# Substitutions at the interface between a nanobody and PilH

PilH is a bacterial response regulator belonging to the two-component system that controls twitching motility. The site considered here lies mainly toward its C-terminus, where a strand with an accessible backbone is flanked by helices bearing both hydrophobic and charged side chains.

Target sequence: MAKVLVVDDSPTELHVLTQYLHSAGHQTLTASDGQEGLETAKSEKPDLILMDVVMPGLNGFQATRKISRDPETRHIPVVMITTKDQETDREWGLRQGARAYLVKPVTEDQLLGVVAEVLG

Starting nanobody (VHH) sequence: QVQLVESGGGLVQPGGSLRLSCAASGFTFSKYAMNWVRQPPGKGLEWVSAINSDGSSAYYADSVEGRFTIIRDNDKKMVYLQMTSLKTEDTAVYYCARVRSSGGYTFFYPRTPEGQGTQVTVSS

The two are predicted to dock like this:
């Protein structure tokens, strides 16, 4: 059981991901944009962050970089979730500090498997 | 079974150089991108460098870019980290790790390293 912050600007995606996480007994927090995600990570100190990449304003790459560079949040693993599946996109995610990278569409098994692997 | 054996660490002065080696066995080495990660004293793991499976692209953390070079040899199942201009901040246990991908996800490095690591100490 862990506290997972889900950051996505799609209400439908937030609903789906939180339902998957709840089915495995995890608690969830949600944020609808990258800046809200960053602020929630600082204040609520989740065990893991699921970060959508394509968002208006502060995008998922930028938010992940800020999380990984901030002493208050850099210990929190970030899993990026995105439609972008090129090697250069994965490399960019790694350079921003992501622990793992998950390509949409996301199945329940894929999500729960990655969460378990990251939380170890 | 997967084994990763790191070696080549030691004591060096600031500004010095070392070359770390990682010998891989128990998996199809040429199918995996590889990382170096390090654990400074009393701290968690931090990512250092990565190289894709065929060696055509290499990536570095900002703190080591320009000083470290990752190299792989798929025939010998080895990955190396050439370190130069070493600083006291580079003191850590260094581990190699494989990037794992499955069904649309990529897991860049594990929470717990697979090998025993090799100690690098940079000190006057």
């Amino acid at each position: 059981m862990a506290k997972v912050l889900v950051v996505d600007d799609s209400p439908t995606e937030l609903h789906v991901l939180t339902q998957y996480l709840h089915s495995a007994g995890h608690q969830t927090l949600t944020a609808s944009d990258g800046q809200e995600g960053l602020e929630t990570a600082k204040s609520e100190k989740p065990d893991l962050i699921l970060m959508d990449v394509v968002m208006p304003g502060l995008n998922g790459f930028q938010a992940t970089r800020k999380i990984s560079r901030d002493p208050e949040t850099r210990h929190i693993p970030v899993v990026m979730i995105t439609t972008k599946d090129q090697e250069t996109d994965r490399e960019w995610g790694l350079r921003q500090g992501a622990r793992a990278y998950l390509v949409k569409p996301v199945t329940e098994d894929q999500l729960l498997g990655v969460v378990a692997e990251v939380l170890g | 079974q997967v084994q990763l054996v790191e070696s080549g660490g030691g004591l060096v002065q600031p500004g010095g150089s070392l070359r770390l080696s990682c010998a891989a066995s128990g998996f199809t080495f040429s199918k995996y991108a590889m990382n170096w990660v390090r654990q400074p004293p009393g701290k968690g793991l931090e990512w250092v460098s990565a190289i894709n499976s065929d060696g055509s692209s290499a990536y570095y953390a900002d703190s080591v870019e320009g000083r470290f070079t990752i190299i792989r040899d798929n025939d010998k199942k080895m990955v190396y980290l050439q370190m130069t201009s070493l600083k006291t901040e580079d003191t850590a246990v260094y581990y190699c790790a494989r990037v794992r991908s499955s069904g649309g996800y990529t897991f860049f490095y594990p929470r717990t390293p697979e090998g025993q690591g090799t100690q690098v100490t940079v000190s006057s």

All structures and binding outcomes described here are computed predictions, and none comes from an experiment. Residues are numbered sequentially along each chain, not by an antibody scheme.

In the starting design, binder residues 100 to 109 in the third complementarity-determining region (CDR3) supply most of the interface, with backbone hydrogen bonds to target Arg99, Tyr101 and Val103. Each design is made from, and compared with, the best design so far.

## 1. F107L/Y109G

The F107L/Y109G design underperforms the starting design in silico. Originally, binder Phe107 rests against target Glu117 and Val118, and binder Tyr109 against target Arg99. Removing both rings plausibly costs contact surface, but the variant cannot be placed reliably on the target, and neither substitution can be singled out.

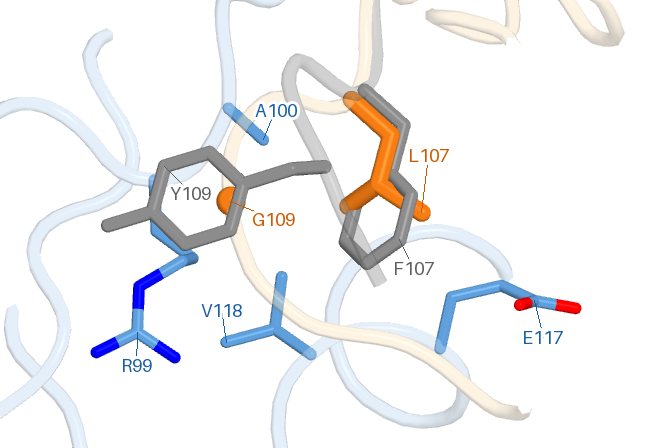
F107L/Y109G near target Arg99, Glu117 and Val118, with old side chains in gray, new ones in orange and target residues in blue. Here and below, any dashes link polar atoms that lie close in one sampled model; the discussion ignores those that don't recur across predictions.

## 2. F107S/R111Q

Combining F107S with R111Q gives a predicted loss. Serine is too small to reproduce the binder ring's packing against target Glu117 and Val118, while glutamine removes the charge of binder Arg111, which only grazes target Arg99 and the C-terminal residues. The new binding geometry is uncertain, so these explanations remain inferences.

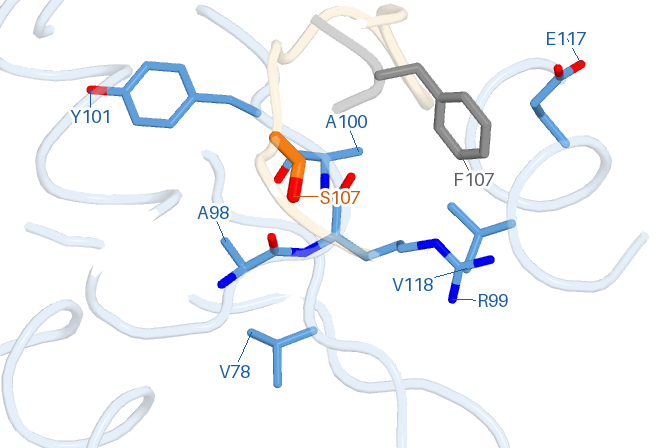
F107S near target Ala100, Glu117 and Val118, with the variant superimposed on the earlier design's pose.

## 3. G104N/Y105V

G104N/Y105V brings a large predicted gain, and both substitutions are carried forward. Binder Asn104 keeps the glycine's backbone pairing with target Val103, packs against that residue, and adds hydrogen bonds to target Gln110 and the backbone of Val103 and Pro105. Binder Val105 retains the tyrosine's contacts with target Leu102 and Val114 and also meets Gln110.

A short amide suits exposed backbone groups, and β-branched valine favors an extended chain. Both may therefore secure the loop along the target strand, although their contributions are not separated here.

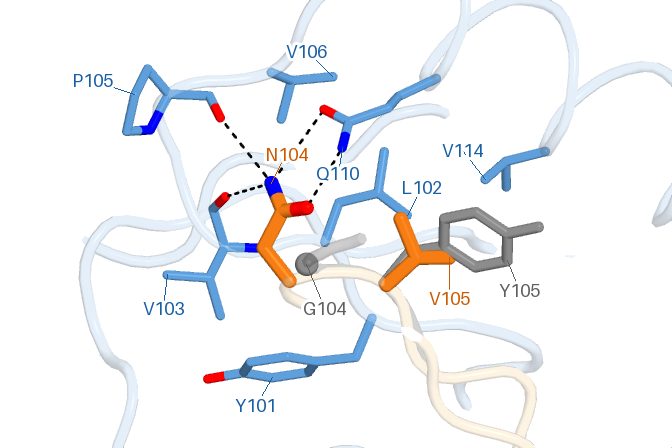
G104N/Y105V beside target Leu102, Val103, Pro105, Gln110 and Val114.

## 4. N104G/F108N

With N104G/F108N, the design underperforms the best design so far by a wide margin in silico. Glycine gives up the hydrogen bonds of binder Asn104. Binder Phe108 covers target Arg90, Leu94 and Ala98 through Tyr101, whereas asparagine packs only against Leu94 and Arg99, though it adds hydrogen bonds to the backbone of Leu94 and Ala98. Binder Trp47 and Arg100 also lose their target contacts. The new polar bonds apparently cannot repay these combined losses.

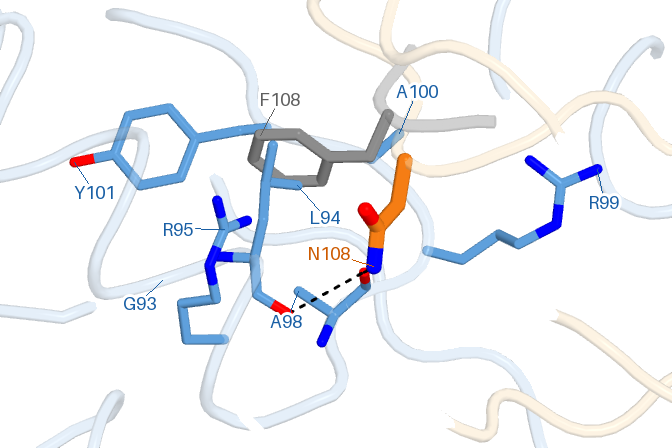
F108N among target Leu94, Ala98, Arg99 and Tyr101.

## 5. F107L/Y109D

A large predicted loss follows F107L/Y109D. In the best design so far, binder Phe107 touches target Ala100, Val114, Glu117 and Val118, and binder Tyr109 lies against target Leu94 and Arg99. Aspartate might seem a natural partner for that arginine, but it lacks the ring's broad surface. No dependable arrangement of the complex emerges to show what either new residue does.

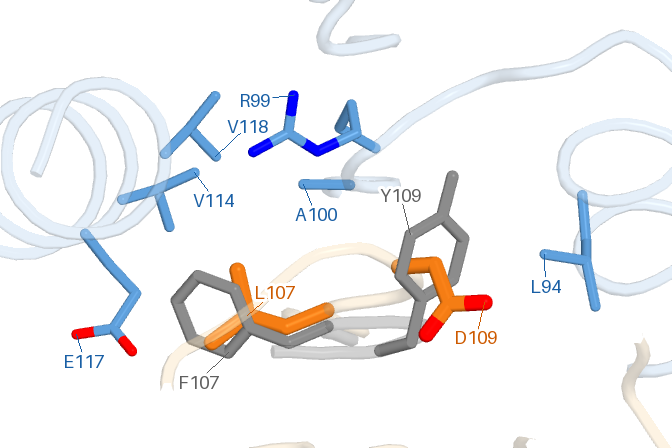
F107L/Y109D with target Leu94, Arg99, Val114, Glu117 and Val118.

## 6. N104L/F107Y

N104L/F107Y underperforms in silico. Binder Leu104 preserves backbone pairing and packing with target Val103, but its side chain cannot form hydrogen bonds. Binder Tyr107 still meets target Val114 and Glu117 while losing Ala100 and Val118, and binder Val105 and Tyr109 shed some packing too. The missing amide, the added hydroxyl or both could be responsible.

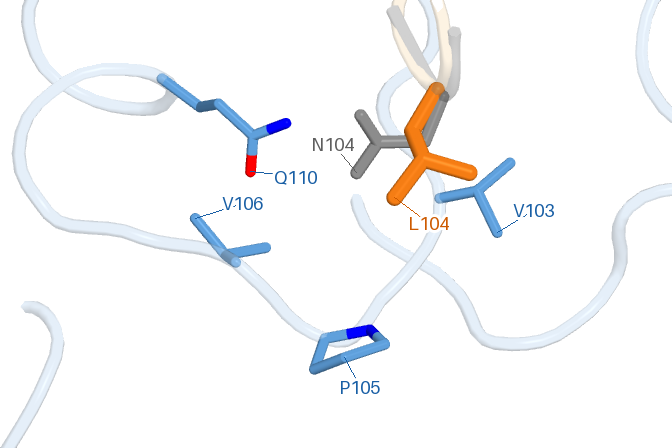
N104L beside target Val103, Pro105 and Gln110.

## 7. V105Y/F108N

For V105Y/F108N, the predicted loss is large. Binder position 105 reverts to a bulky ring beside target Leu102, Gln110 and Val114, and position 108 loses the ring that spans the patch around target Leu94. The model finds no trustworthy placement. Together with design 4, this suggests a need for Phe108, although its replacement is never tested alone.

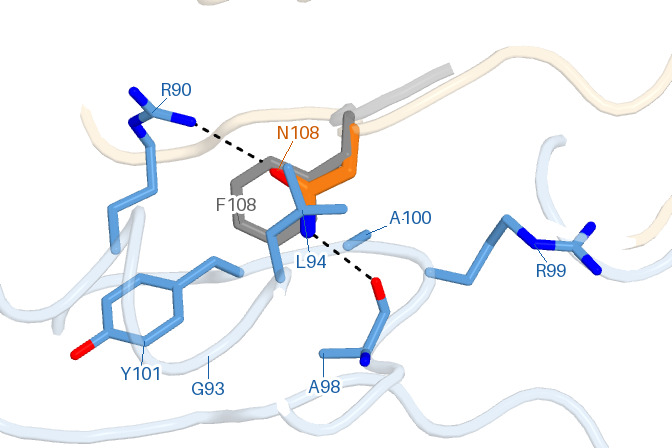
F108N with target Arg90, Leu94, Arg99 and Tyr101.

## 8. N104D/F108H

The N104D/F108H design strongly underperforms in silico. Aspartate resembles binder Asn104 in shape but cannot donate side-chain hydrogen bonds to the target backbone. Histidine offers the patch around target Leu94 a smaller, more polar ring than binder Phe108. Either change could be costly, but the modelled complex is too uncertain to supply new contacts.

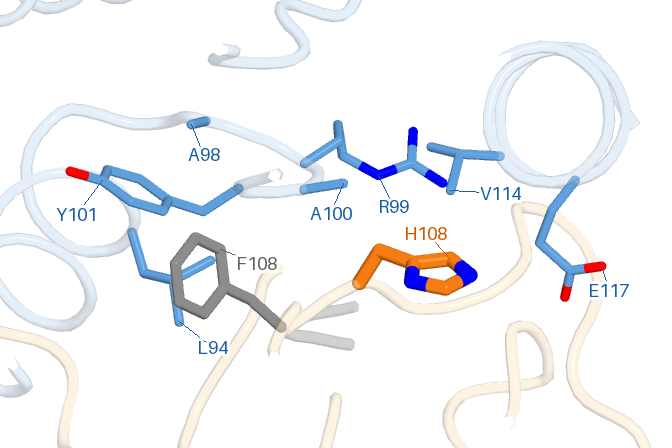
F108H near target Leu94, Ala98, Arg99 and Tyr101.

## 9. S101R

On its own, S101R yields a predicted gain and joins Asn104 and Val105 in the best design so far. Binder Ser101 has no persistent partner, whereas arginine reaches target Glu87 to form a salt bridge and lies against target Arg90. These interactions appear to outweigh both the nearby like charge and the loss of the hydrogen bond from binder Thr106 to target Arg90.

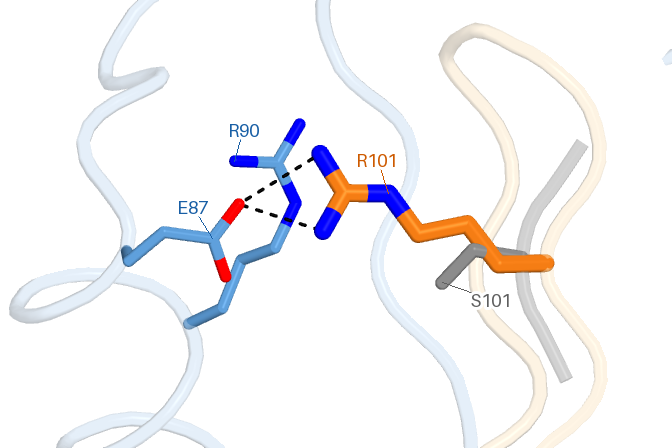
S101R with target Glu87 and Arg90.

## 10. Y109D/R111P

Y109D/R111P produces a large predicted loss. Beforehand, binder Tyr109 contacts target Leu94 and Arg99, also bonding to the latter through its backbone, and binder Arg111 touches target Leu119. Aspartate removes the ring, and proline may distort the loop by restricting its backbone. With the binder's position unresolved, neither explanation can be confirmed.

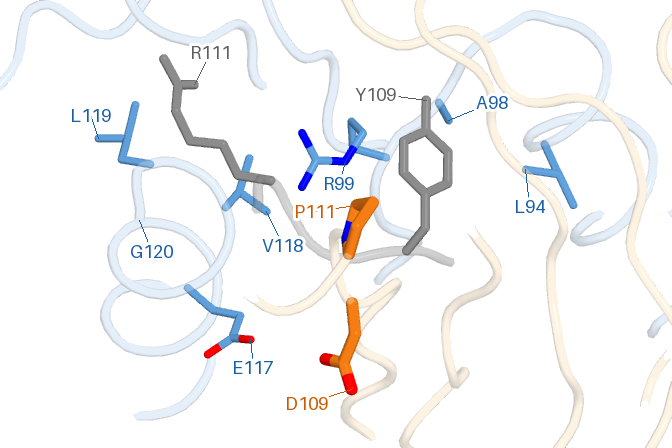
Y109D/R111P near target Leu94, Arg99 and Leu119, with the variant overlaid on the earlier design's pose.

## 11. Y109M

The single substitution Y109M underperforms in silico. Binder Met109 remains against target Arg99 but loses the backbone hydrogen bond to it and the contact with target Leu94. Binder Phe107 regains target Ala100, apparently without compensating. This isolates a preference for tyrosine, perhaps because a flat, rigid ring supports this part of the loop better than a flexible chain.

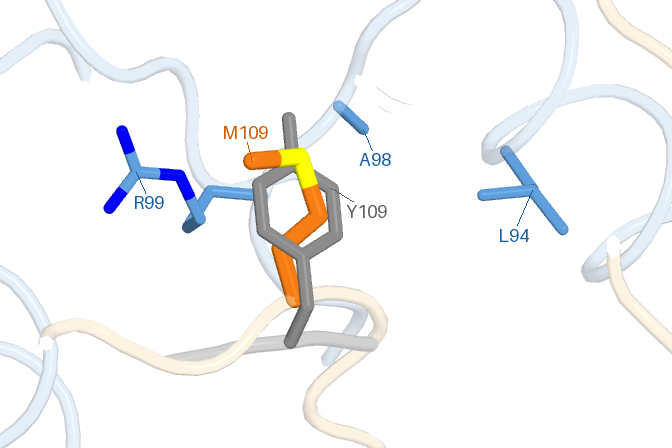
Y109M beside target Leu94, Ala98 and Arg99.

## 12. F107L/R111K

F107L/R111K far outperforms the best design so far in silico, and both substitutions are retained. Where binder Arg111 simply touches target Leu119, lysine hydrogen-bonds to that residue's backbone and contacts both Leu119 and Gly120. Binder Leu107 keeps target Glu117 but gives up Val114 and Val118, and binder Val105 also loses Val114.

Better anchoring at the target's C-terminus may explain the gain, though the contacts do not show whether leucine helps or is merely tolerated. Its earlier appearances, in designs 1 and 5, coincide with removal of Tyr109, which may account for those losses.

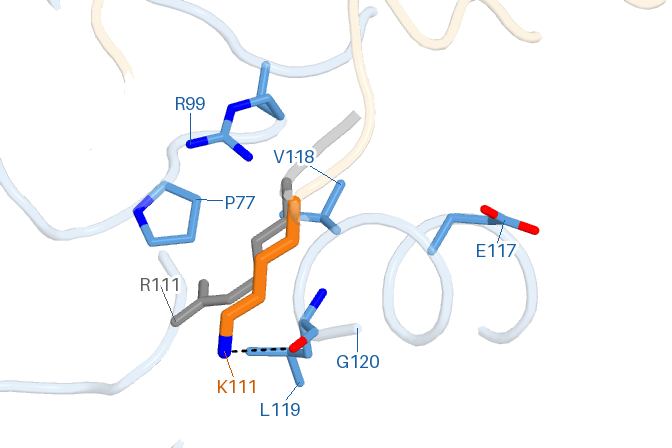
R111K near target Val118, Leu119 and Gly120.

## 13. Y59R/R101Q

Introducing Y59R/R101Q leads to a predicted loss. Binder Arg59 turns the tyrosine's packing against target Glu91 into a salt bridge, and binder Asp62 gains one with target Arg95. Binder Gln101, however, loses the bridge to target Glu87 and only brushes Arg90. Consistent with design 9, Arg101 may be worth more than the charge pairs added elsewhere.

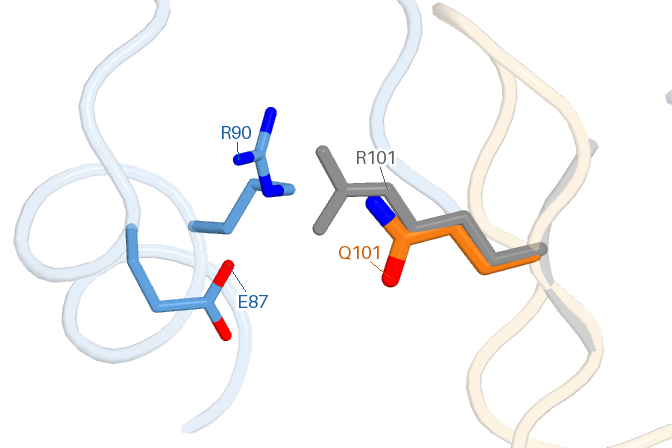
R101Q with target Glu87 and Arg90.

## 14. N104Y

N104Y alone underperforms in silico. Like leucine in design 6, binder Tyr104 keeps backbone pairing and packing with target Val103 but lacks the amide's hydrogen bonds to target Val103, Pro105 and Gln110. Binder Tyr109 recovers its backbone bond to target Arg99. Well-placed polar groups seem to matter more than bulk at binder position 104.

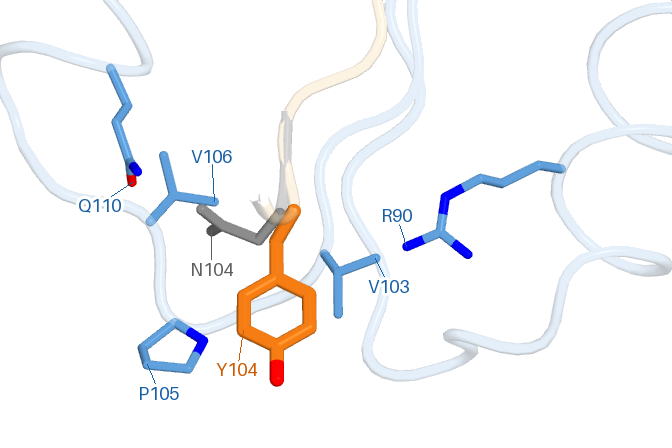
N104Y beside target Val103, Pro105 and Gln110.

## 15. L107Y/K111H

The result of L107Y/K111H is a predicted loss. Binder Tyr107 keeps target Glu117 and, along with binder Val105, restores contact with target Val114. The shorter His111 makes no lasting contact, abandoning target Leu119 and Gly120. As in design 12, the lysine's reach appears more valuable than packing against Val114, although a penalty from tyrosine cannot be excluded.

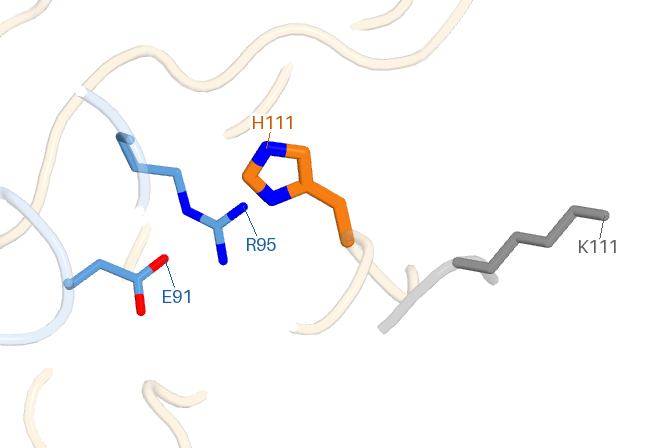
K111H with target Glu91 and Arg95, with the old binder superimposed on the new pose.

## 16. R100K/T106R

R100K/T106R underperforms heavily in silico. Binder Lys100 conserves the charge but not the salt bridge with target Glu117. Binder Arg106 keeps the threonine's backbone pairing with target Tyr101 and gains a bridge to Asp85, but presses against the like-charged target Arg90. Meanwhile binder Arg101 loses target Glu87 and Arg90. Crowding of positive charge may displace it, compounding the lost bridge at position 100.

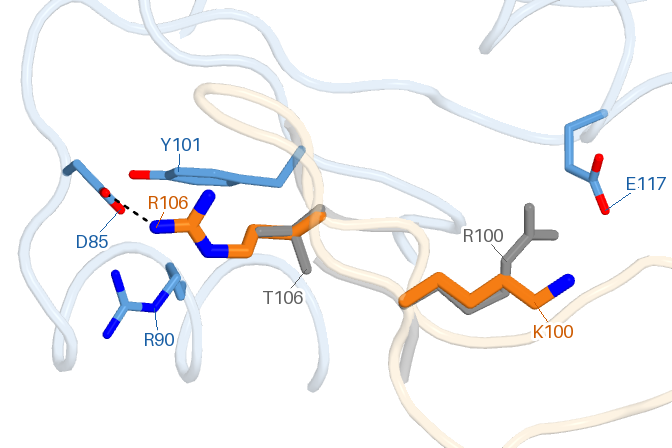
R100K/T106R with target Asp85, Arg90, Tyr101 and Glu117.

## The resulting design and the preferences of PilH

The overall best is design 12, which carries S101R/G104N/Y105V/F107L/R111K. It far outperforms the starting design in silico, and its interface is predicted with confidence.

Final sequence: QVQLVESGGGLVQPGGSLRLSCAASGFTFSKYAMNWVRQPPGKGLEWVSAINSDGSSAYYADSVEGRFTIIRDNDKKMVYLQMTSLKTEDTAVYYCARVRRSGNVTLFYPKTPEGQGTQVTVSS

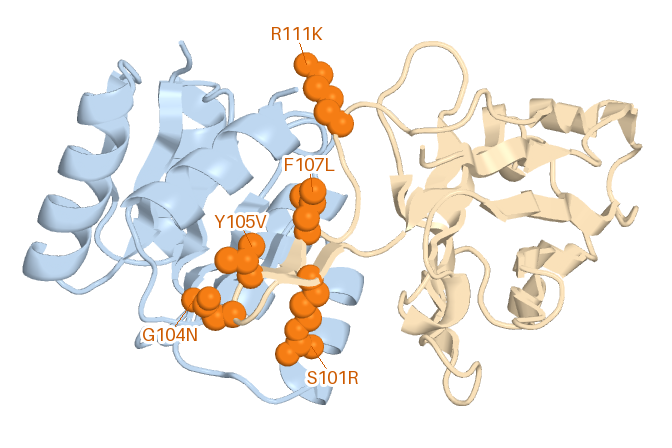
The whole final complex, with the target in pale blue, the binder in pale orange and side chains that differ from the start as orange spheres.

The predictions favor a CDR3 whose backbone at positions 104, 106 and 108 pairs with target Val103, Tyr101 and Arg99. Along this stretch, they favor a hydrogen-bonding asparagine at 104, a compact valine at 105, threonine at 106, a hydrophobic phenylalanine at 108 over the patch around target Leu94, and tyrosine at 109 against target Arg99. Leucine suffices at 107, at least alongside a lysine at 111 that reaches the backbone of target Leu119.

Around this core, the favored design pairs binder Arg100 with target Glu117 and binder Arg101 with target Glu87, while binder Tyr59 rests against target Glu91. Binder Trp47 covers target Leu94 and Arg95, and binder Asp62 bridges to target Arg65 and Arg69, although neither position is varied.

Single substitutions argue against serine at binder position 101, tyrosine at 104 and methionine at 109. With less certainty about individual causes, the predictions also disfavor other replacements of Asn104, tyrosine at 105 or 107, small or polar substitutes at 107 to 109, side chains at 111 that lack lysine's reach, and exchanging Arg100 for lysine while crowding another arginine beside target Arg90.